# Mutating a minibinder against a Bacteroidales sigma-70 factor

The target is RNA polymerase sigma-70 factor from Bacteroidales.

Target sequence: MIRNDQRESNTKPVEKDQILVLEELFKRYFSHLVLYSRNLIKNSEPAEDIVQDVFLRLFESGRLGQASPSFLFTCVKNASLNYLHSSLNKYIPISSEQDQIPDKEIQEEIEHMKQLEQLDEAIEALPDKCKDIFTRVYLQQQRYEDVAVQLNISYHTVKAHMSTAFKHLRKQLLLLLIFFRNVKS

Starting binder: PPTLAEALRAFLKAIRRYERALRRFLEDGQGEDGDEIALEFLQAKAGVRDARFEYLMARRRDRLRRRR

Modelled complex:
């Protein structure tokens, strides 16, 4: 068996960069896009497949490097609508979406995602002790009692640190609430 | 380790928990129990991240299985 070195030597550094772009975009946007699709179709089971198919098609067509957040949300909107309207043979091609101005609803989804990311940044900016306790409770979903035992401190000390964490996060939680209420209305 | 189907179901369940927690946060997040409601919202958000990771791992295992 002889490998075709000419085909392998034509593999460009651009192809490696496209894989890294795919990983970055997928990590950042996948969960948000699934939530968006689920809200459109009212059924979570196909939403994951819809979003994966969008990413796969953009990767195979070489268009991920050009993808903005608004483009990704628009692609998922159109793919979700195609799912809903399959009995009507309605088709919305992904390649025609790159130059579209996103509608107000998609712009609001992008702002919502940015507010969630800013909340994540605010959590990372908590003072070290407060952050350690908050992360154990929030991210690892440990109970206050379990954190207290693990750190050899009182339950009331854990509760005080959690209260302090929420004081630090109050502004970002309020901004998030305001953005979500405006979209909901 | 979970199968692809099990991981997908867990991921979709985590999304439903997140949506319920978000709804409650919007309705009651400024009230008397606001911190605890915000905590449930944050925990549900973390649950989506964790379930997504587990789903991606299950999908990678499934792809490797199907190649052989």
């Amino acid at each position: 068996m002889i490998r075709n070195d000419q085909r392998e030597s034509n593999t460009k550094p651009v192809e490696k960069d496209q894989i890294l772009v795919l990983e970055e975009l997928f990590k950042r946007y996948f969960s948000h896009l699934v939530l968006y699709s689920r809200n459109l179709i009212k059924n979570s089971e196909p939403a994951e497949d819809i979003v994966q198919d969008v990413f796969l098609r953009l990767f195979e067509s070489g268009r991920l490097g050009q993808a903005s957040p608004s483009f990704l949300f628009t692609c998922v909107k159109n793919a979700s609508l195609n799912y809903l309207h399959s009995s009507l043979n309605k088709y919305i091609p992904i390649s025609s979406e790159q130059d579209q101005i996103p509608d107000k609803e998609i712009q609001e989804e992008i702002e919502h995602m940015k507010q969630l990311e800013q909340l994540d940044e605010a959590i990372e900016a908590l003072p070290d002790k407060c952050k350690d306790i908050f992360t154990r409770v929030y991210l690892q979903q440990q109970r206050y009692e379990d954190v207290a035992v693990q750190l050899n401190i009182s339950y009331h000390t854990v509760k005080a640190h959690m209260s302090t964490a929420f004081k630090h996060l109050r502004k970002q939680l309020l901004l998030l609430l305001i953005f979500f209420r405006n979209v909901k209305s | 380790p979970p199968t692809l189907a099990e991981a997908l179901r867990a991921f979709l369940k985590a999304i439903r928990r997140y949506e319920r927690a978000l709804r409650r946060f919007l309705e009651d997040g400024q009230g008397e129990d606001g911190d605890e409601i915000a905590l449930e919202f944050l925990q549900a958000k973390a649950g989506v991240r964790d379930a997504r990771f587990e789903y991606l791992m299950a999908r990678r295992r499934d792809r490797l299985r199907r190649r052989r």

Every structure and binding outcome described here is computed, not measured.

## Step 1: E19→D

The template, meaning the best design so far, is initially the starting binder. What does shortening its helix 1 glutamate do?

Result: Predicted binding is about the same, and the template stays. D19 trades a salt bridge with target R38 for a hydrogen bond to target S31 as the binder shifts, which may compensate.

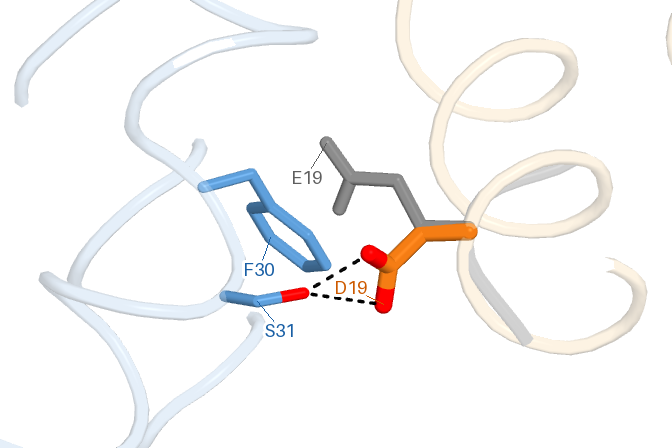
E19→D near target F30 and S31, with the old binder overlaid on the new pose (old side chain gray, new orange, target blue). Each close-up shows one of several predicted models, with close polar atoms joined by dashes; only those that persist from model to model count as bonds in the text.

## Step 2: L12→R + D35→V

What if helix 1 gains a charge and helix 2 loses one?

Result: The pair is expected to hurt, and the binder cannot be placed reliably. D35 had a salt bridge with target R170, while L12 only grazed the target. Either mutation could be responsible.

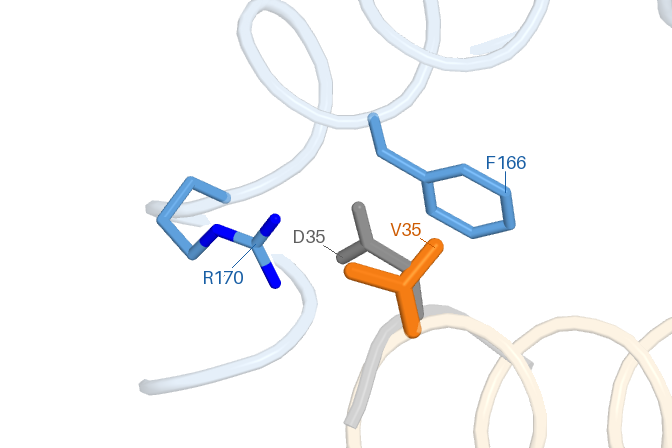
D35→V overlaid on the template's pose, near target F166 and R170.

## Step 3: L39→F + R59→K

How do these conservative helix 2 mutations fare?

Result: They are predicted to weaken binding, leaving the placement uncertain. L39 nestled among target V137, Y138, Y144, M162 and F166, where a ring may not fit. R59, with little contact, seems the less likely cause.

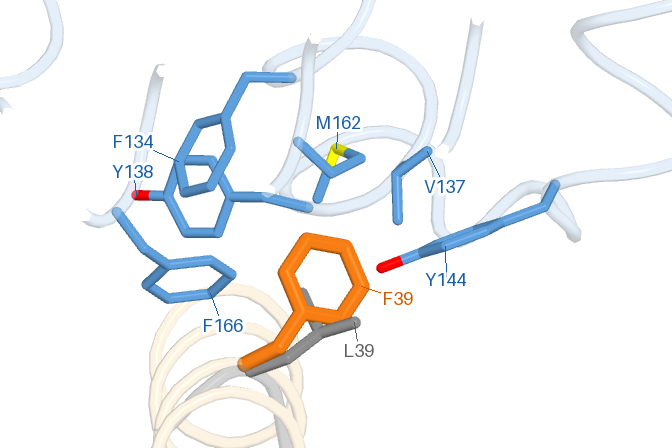
L39→F overlaid on the template's pose, among target V137, Y138, M162 and F166.

## Step 4: L26→Y + L42→M

What follows from replacing a leucine in each helix?

Result: Little change is predicted, so neither is kept. Y26 retains contact with target L177 and F180 and hydrogen-bonds to target H112. Flexible M42 preserves leucine's hydrophobic partners and adds target F166.

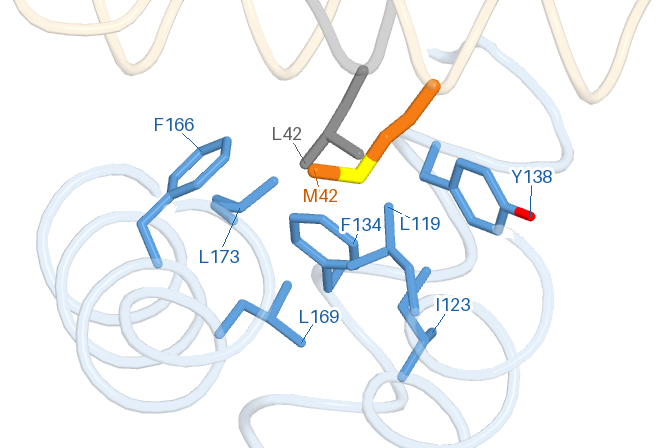
L42→M among target L119, F134, Y138 and F166.

## Step 5: E27→R + L42→Y

And a ring at binder position 42, with a charge reversal in helix 1?

Result: This is a predicted loss, with no dependable model of the complex. E27 had no stable contact, so tyrosine may be too bulky or polar for the space beside target L119, F134 and Y138.

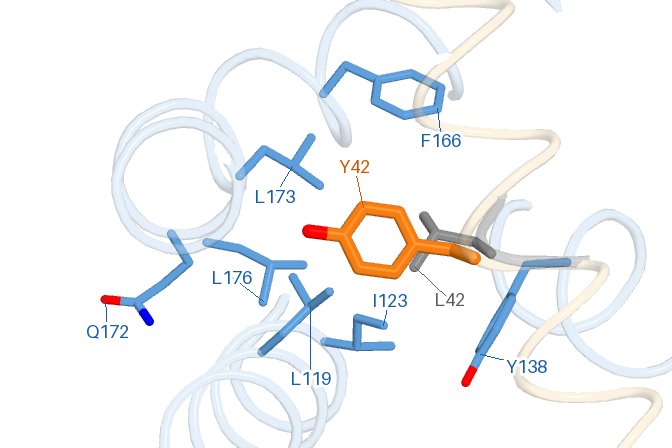
L42→Y overlaid on the template's pose, near target L119, Y138 and F166.

## Step 6: L22→E + L26→D

What happens when two helix 1 leucines become acidic?

Result: Binding is predicted to weaken, and no reliable pose emerges. Both leucines lay against target F180, and L26 also met target L177. Burying carboxylates on that greasy surface is probably costly.

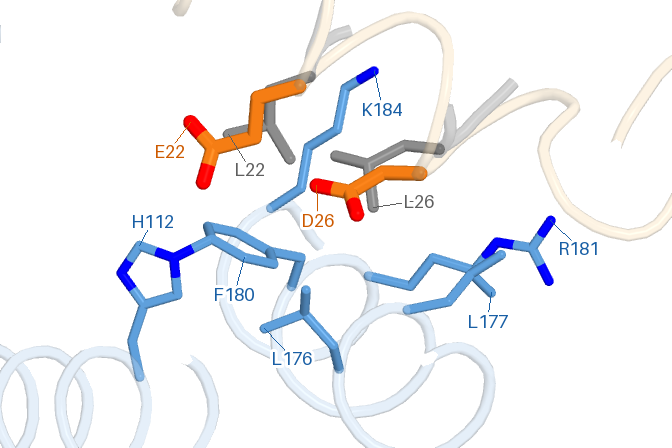
L22→E + L26→D overlaid on the template's pose, near target L177 and F180.

## Step 7: R49→L + Y55→S

How does trimming two large helix 2 side chains affect the design?

Result: It is expected to help, and this variant becomes the template. Position 49 exchanges a salt bridge with target D120 for contact with target K27, while S55 loses tyrosine's hydrogen bonds to target E48 and Q52. The binder shifts, and its D50 pairs with target K27. The repositioning may matter more than either side chain.

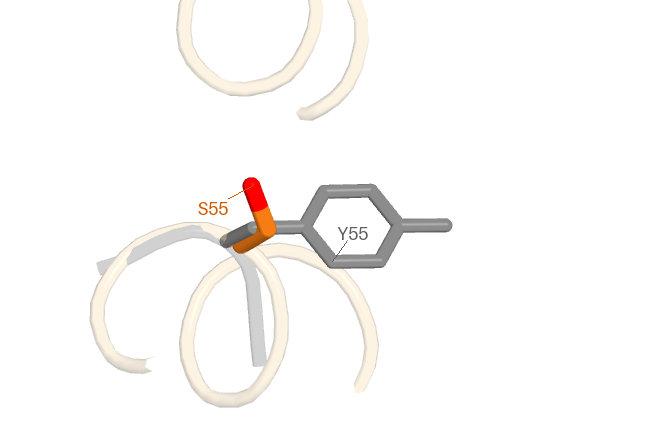
Y55→S with the old binder overlaid on the new pose and no target residue near enough to draw.

## Step 8: R52→G

What does removing this helix 2 side chain do?

Result: The predicted gain is large, and G52 joins the template. R52 touched target F26 and F30 and formed a salt bridge with target E48. Now the glycine backbone hydrogen-bonds to target Q52, and binder F11 reaches target F30 and E48. Glycine usually destabilizes helices, but here it probably lets the proteins sit closer.

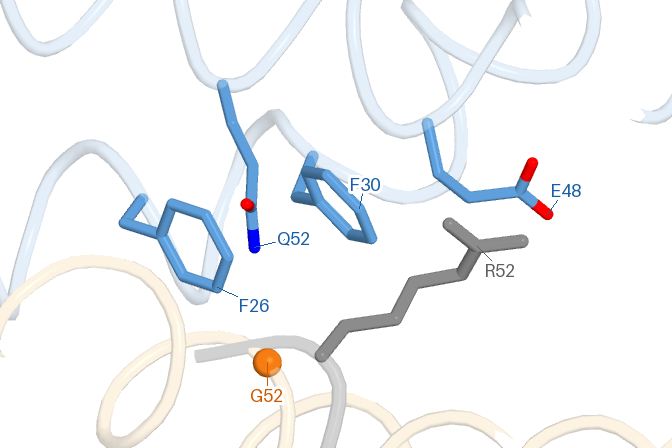
R52→G near target F26, F30, E48 and Q52.

## Step 9: Q30→Y + D35→K

What about a ring in the loop and a charge reversal in helix 2?

Result: Predicted binding holds level, and the template is unchanged. Y30 swaps target L177 and R181 for L174. K35 stays against target F166 without the salt bridge to target R170, suggesting that bridge is dispensable.

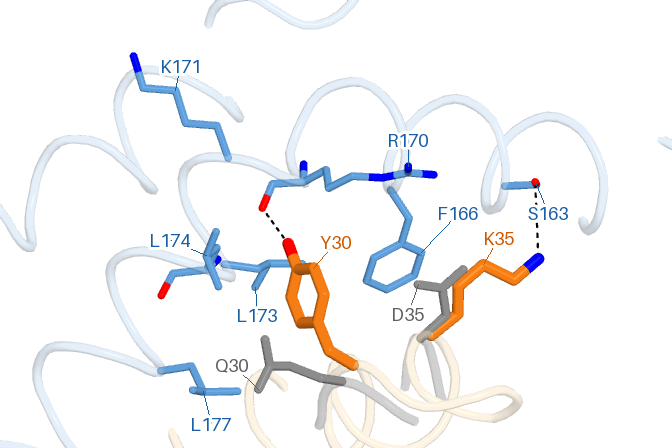
Q30→Y + D35→K near target F166, R170 and L174.

## Step 10: R60→F + R63→Y

How do aromatics compare with arginines late in helix 2?

Result: They are expected to hurt badly. Both rings still touch target L56, but the salt bridges to target E15 and E60 disappear, as does binder D50's to target K27. Y63's hydrogen bond to target E60 apparently cannot replace the charge pairing.

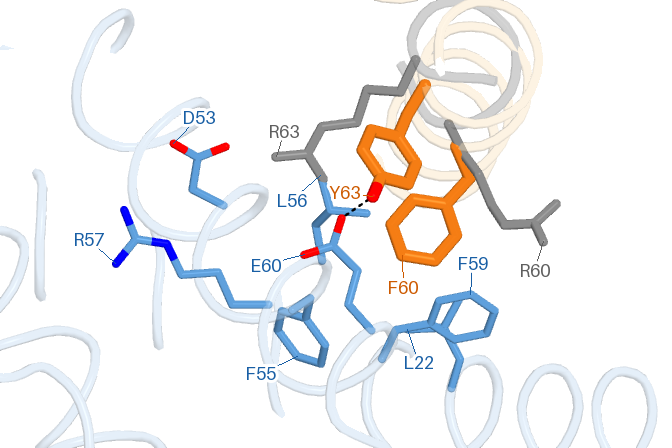
R60→F + R63→Y near target L56, F59 and E60.

## Step 11: L49→D + M57→L

What comes of exchanging two hydrophobic helix 2 residues, one for an acid?

Result: The prediction hardly moves, and neither is adopted. D49 stays beside target K27 and hydrogen-bonds to target S31, while L57 loses contact with target I19. These effects may cancel.

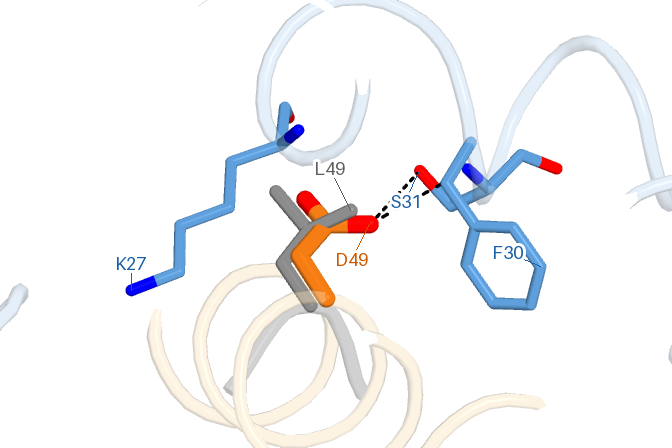
L49→D near target K27, F30 and S31.

## Step 12: L39→M + Q43→W

What is the effect of mutating adjacent turns of helix 2?

Result: A loss is predicted, although both residues still meet target V137 and Y138. Elsewhere, binder R17 and Q30 lose hydrogen bonds to target Q141 and R181, perhaps because the new shapes disturb the fit.

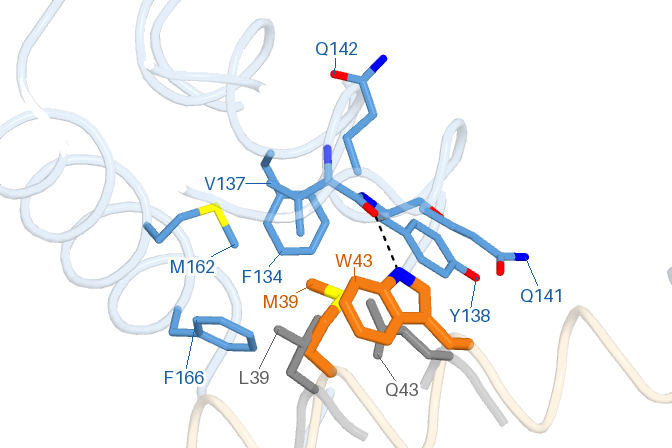
L39→M + Q43→W near target V137, Y138, Q141 and F166.

## Step 13: L26→Q + S55→D

How do an amide in helix 1 and an acid in helix 2 fare?

Result: Together they are predicted to weaken binding. Q26 lets go of target F180 and R181, which may outweigh D55's new hydrogen bond to target Q52.

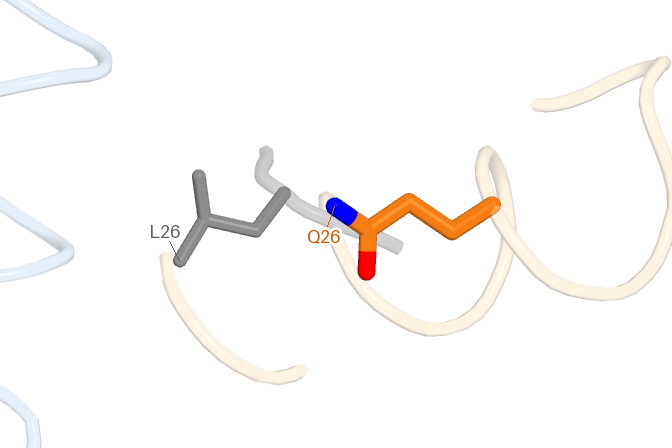
L26→Q with the old binder overlaid on the new pose and no target residue within drawing range.

## Step 14: F11→Y + A46→M

What if one side chain grows in each helix?

Result: This is expected to hurt. Y11 keeps target E48 but loses target F30 and Q52, possibly because its hydroxyl fits poorly. M46 adds contact with target Y138, though it could also crowd nearby binder Q43, which loses a backbone hydrogen bond.

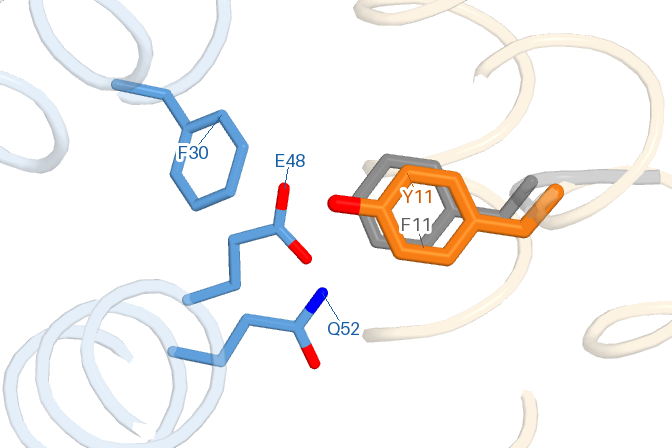
F11→Y near target F30, E48 and Q52.

## Step 15: V48→Y + S55→Y

What do two tyrosines do in helix 2?

Result: They are predicted to strengthen binding, and both enter the template. V48 only brushed target F30, whereas Y48 lies against target F30 and S31 and hydrogen-bonds to target E48. The restored Y55 rests on target Q52. Both plausibly fill spare room, and neither is tested alone.

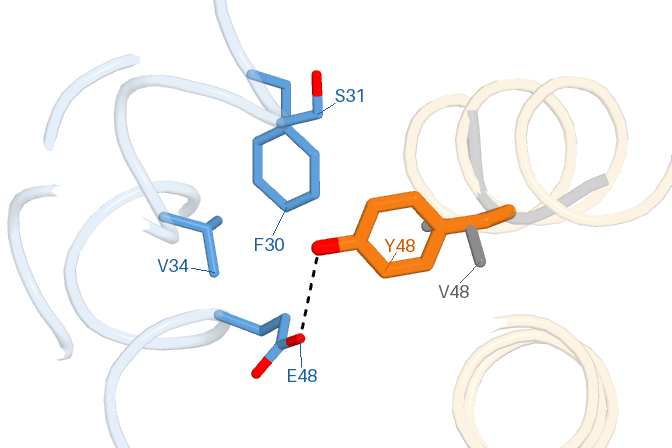
V48→Y near target F30, S31, V34 and E48.

## Step 16: L42→I + Q43→Y

How does the design respond to mutating these helix 2 neighbors?

Result: The pair brings a predicted loss. Position 42 moves from target Y138 to L119, and Y43 lacks glutamine's hydrogen bonds to target V137 and Q141. Ring contacts may be a poor substitute for those bonds.

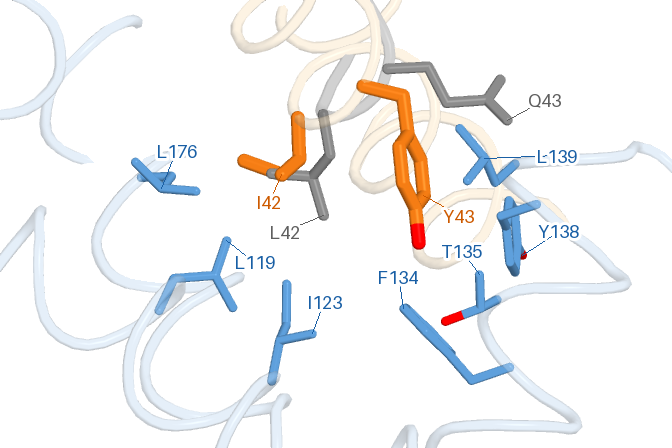
L42→I + Q43→Y near target L119, Y138 and L139.

## Step 17: D50→Q

Does neutralizing this helix 2 acid matter?

Result: No appreciable change is predicted, so D50 stays. Its salt bridge with target K27 becomes a hydrogen bond in the variant, suggesting a neutral polar partner suffices.

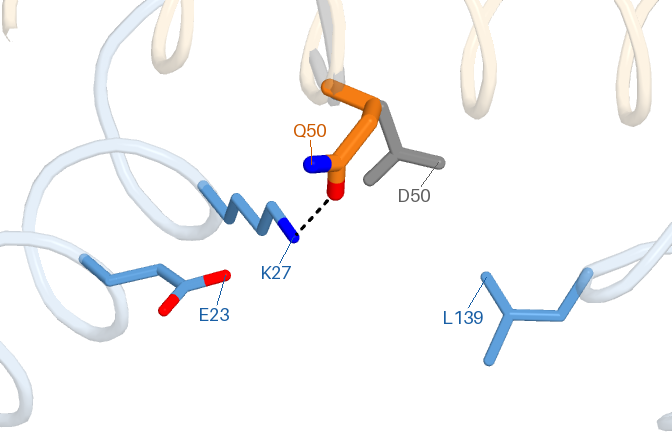
D50→Q near target E23, K27 and L139.

## Step 18: E19→Y + L26→K

What happens with a ring and a lysine in helix 1?

Result: Expected binding is similar, and the template stands. Y19 replaces the salt bridge to target R38 with packing and hydrogen-bonds to target E48. K26 keeps contact with target F180 and R181, its long carbon chain probably standing in for leucine.

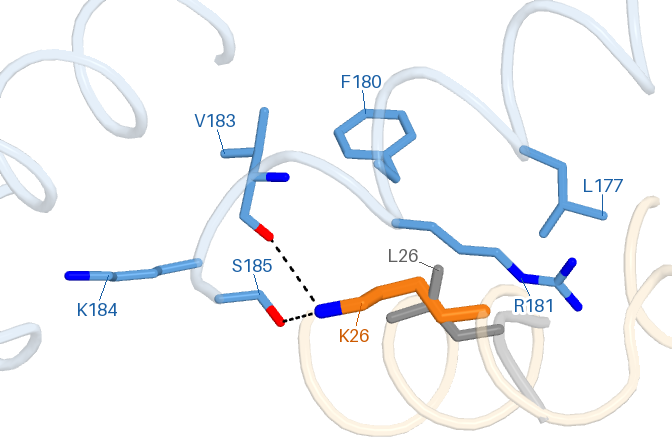
L26→K near target F180, R181 and S185.

## The best design: V48→Y + R49→L + R52→G

The step 15 variant ranks highest, with far better predicted binding than the start.

Final binder: PPTLAEALRAFLKAIRRYERALRRFLEDGQGEDGDEIALEFLQAKAGYLDAGFEYLMARRRDRLRRRR

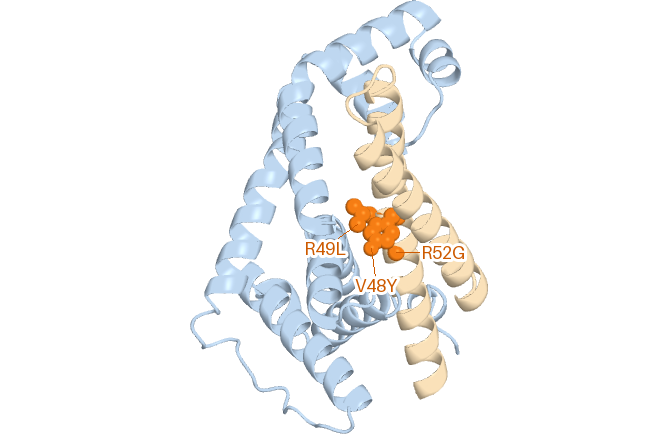
The final complex, with the target pale blue, the binder pale orange and side chains differing from the start as orange spheres.

## What this target wants from a binder

The predictions favor glycine over arginine at binder position 52, the clearest single effect. Around it, binder F11, Y48 and L49 cover target F30, and binder F53 and L56 meet target F26. Position 49 also appears to accept aspartate. Further along, arginines at 60 and 63 are favored opposite target E15 and E60.

Toward the binder's loop, the models favor leucine at 39, leucine or methionine at 42, and a hydrogen-bonding glutamine at 43, all around target Y138. Binder positions 22 and 26 appear to need nonpolar surface against target F180, which tyrosine or lysine can also supply at 26. The salt bridges from binder positions 19, 35 and 50 look replaceable.

The predictions disfavor aromatics at binder positions 60 and 63 most strongly. They also disfavor rings at 39, 42 and 43, acids at 22 and 26, glutamine at 26, and F11→Y + A46→M. Each of these warnings comes from paired mutations, so the blame on any one residue remains an inference.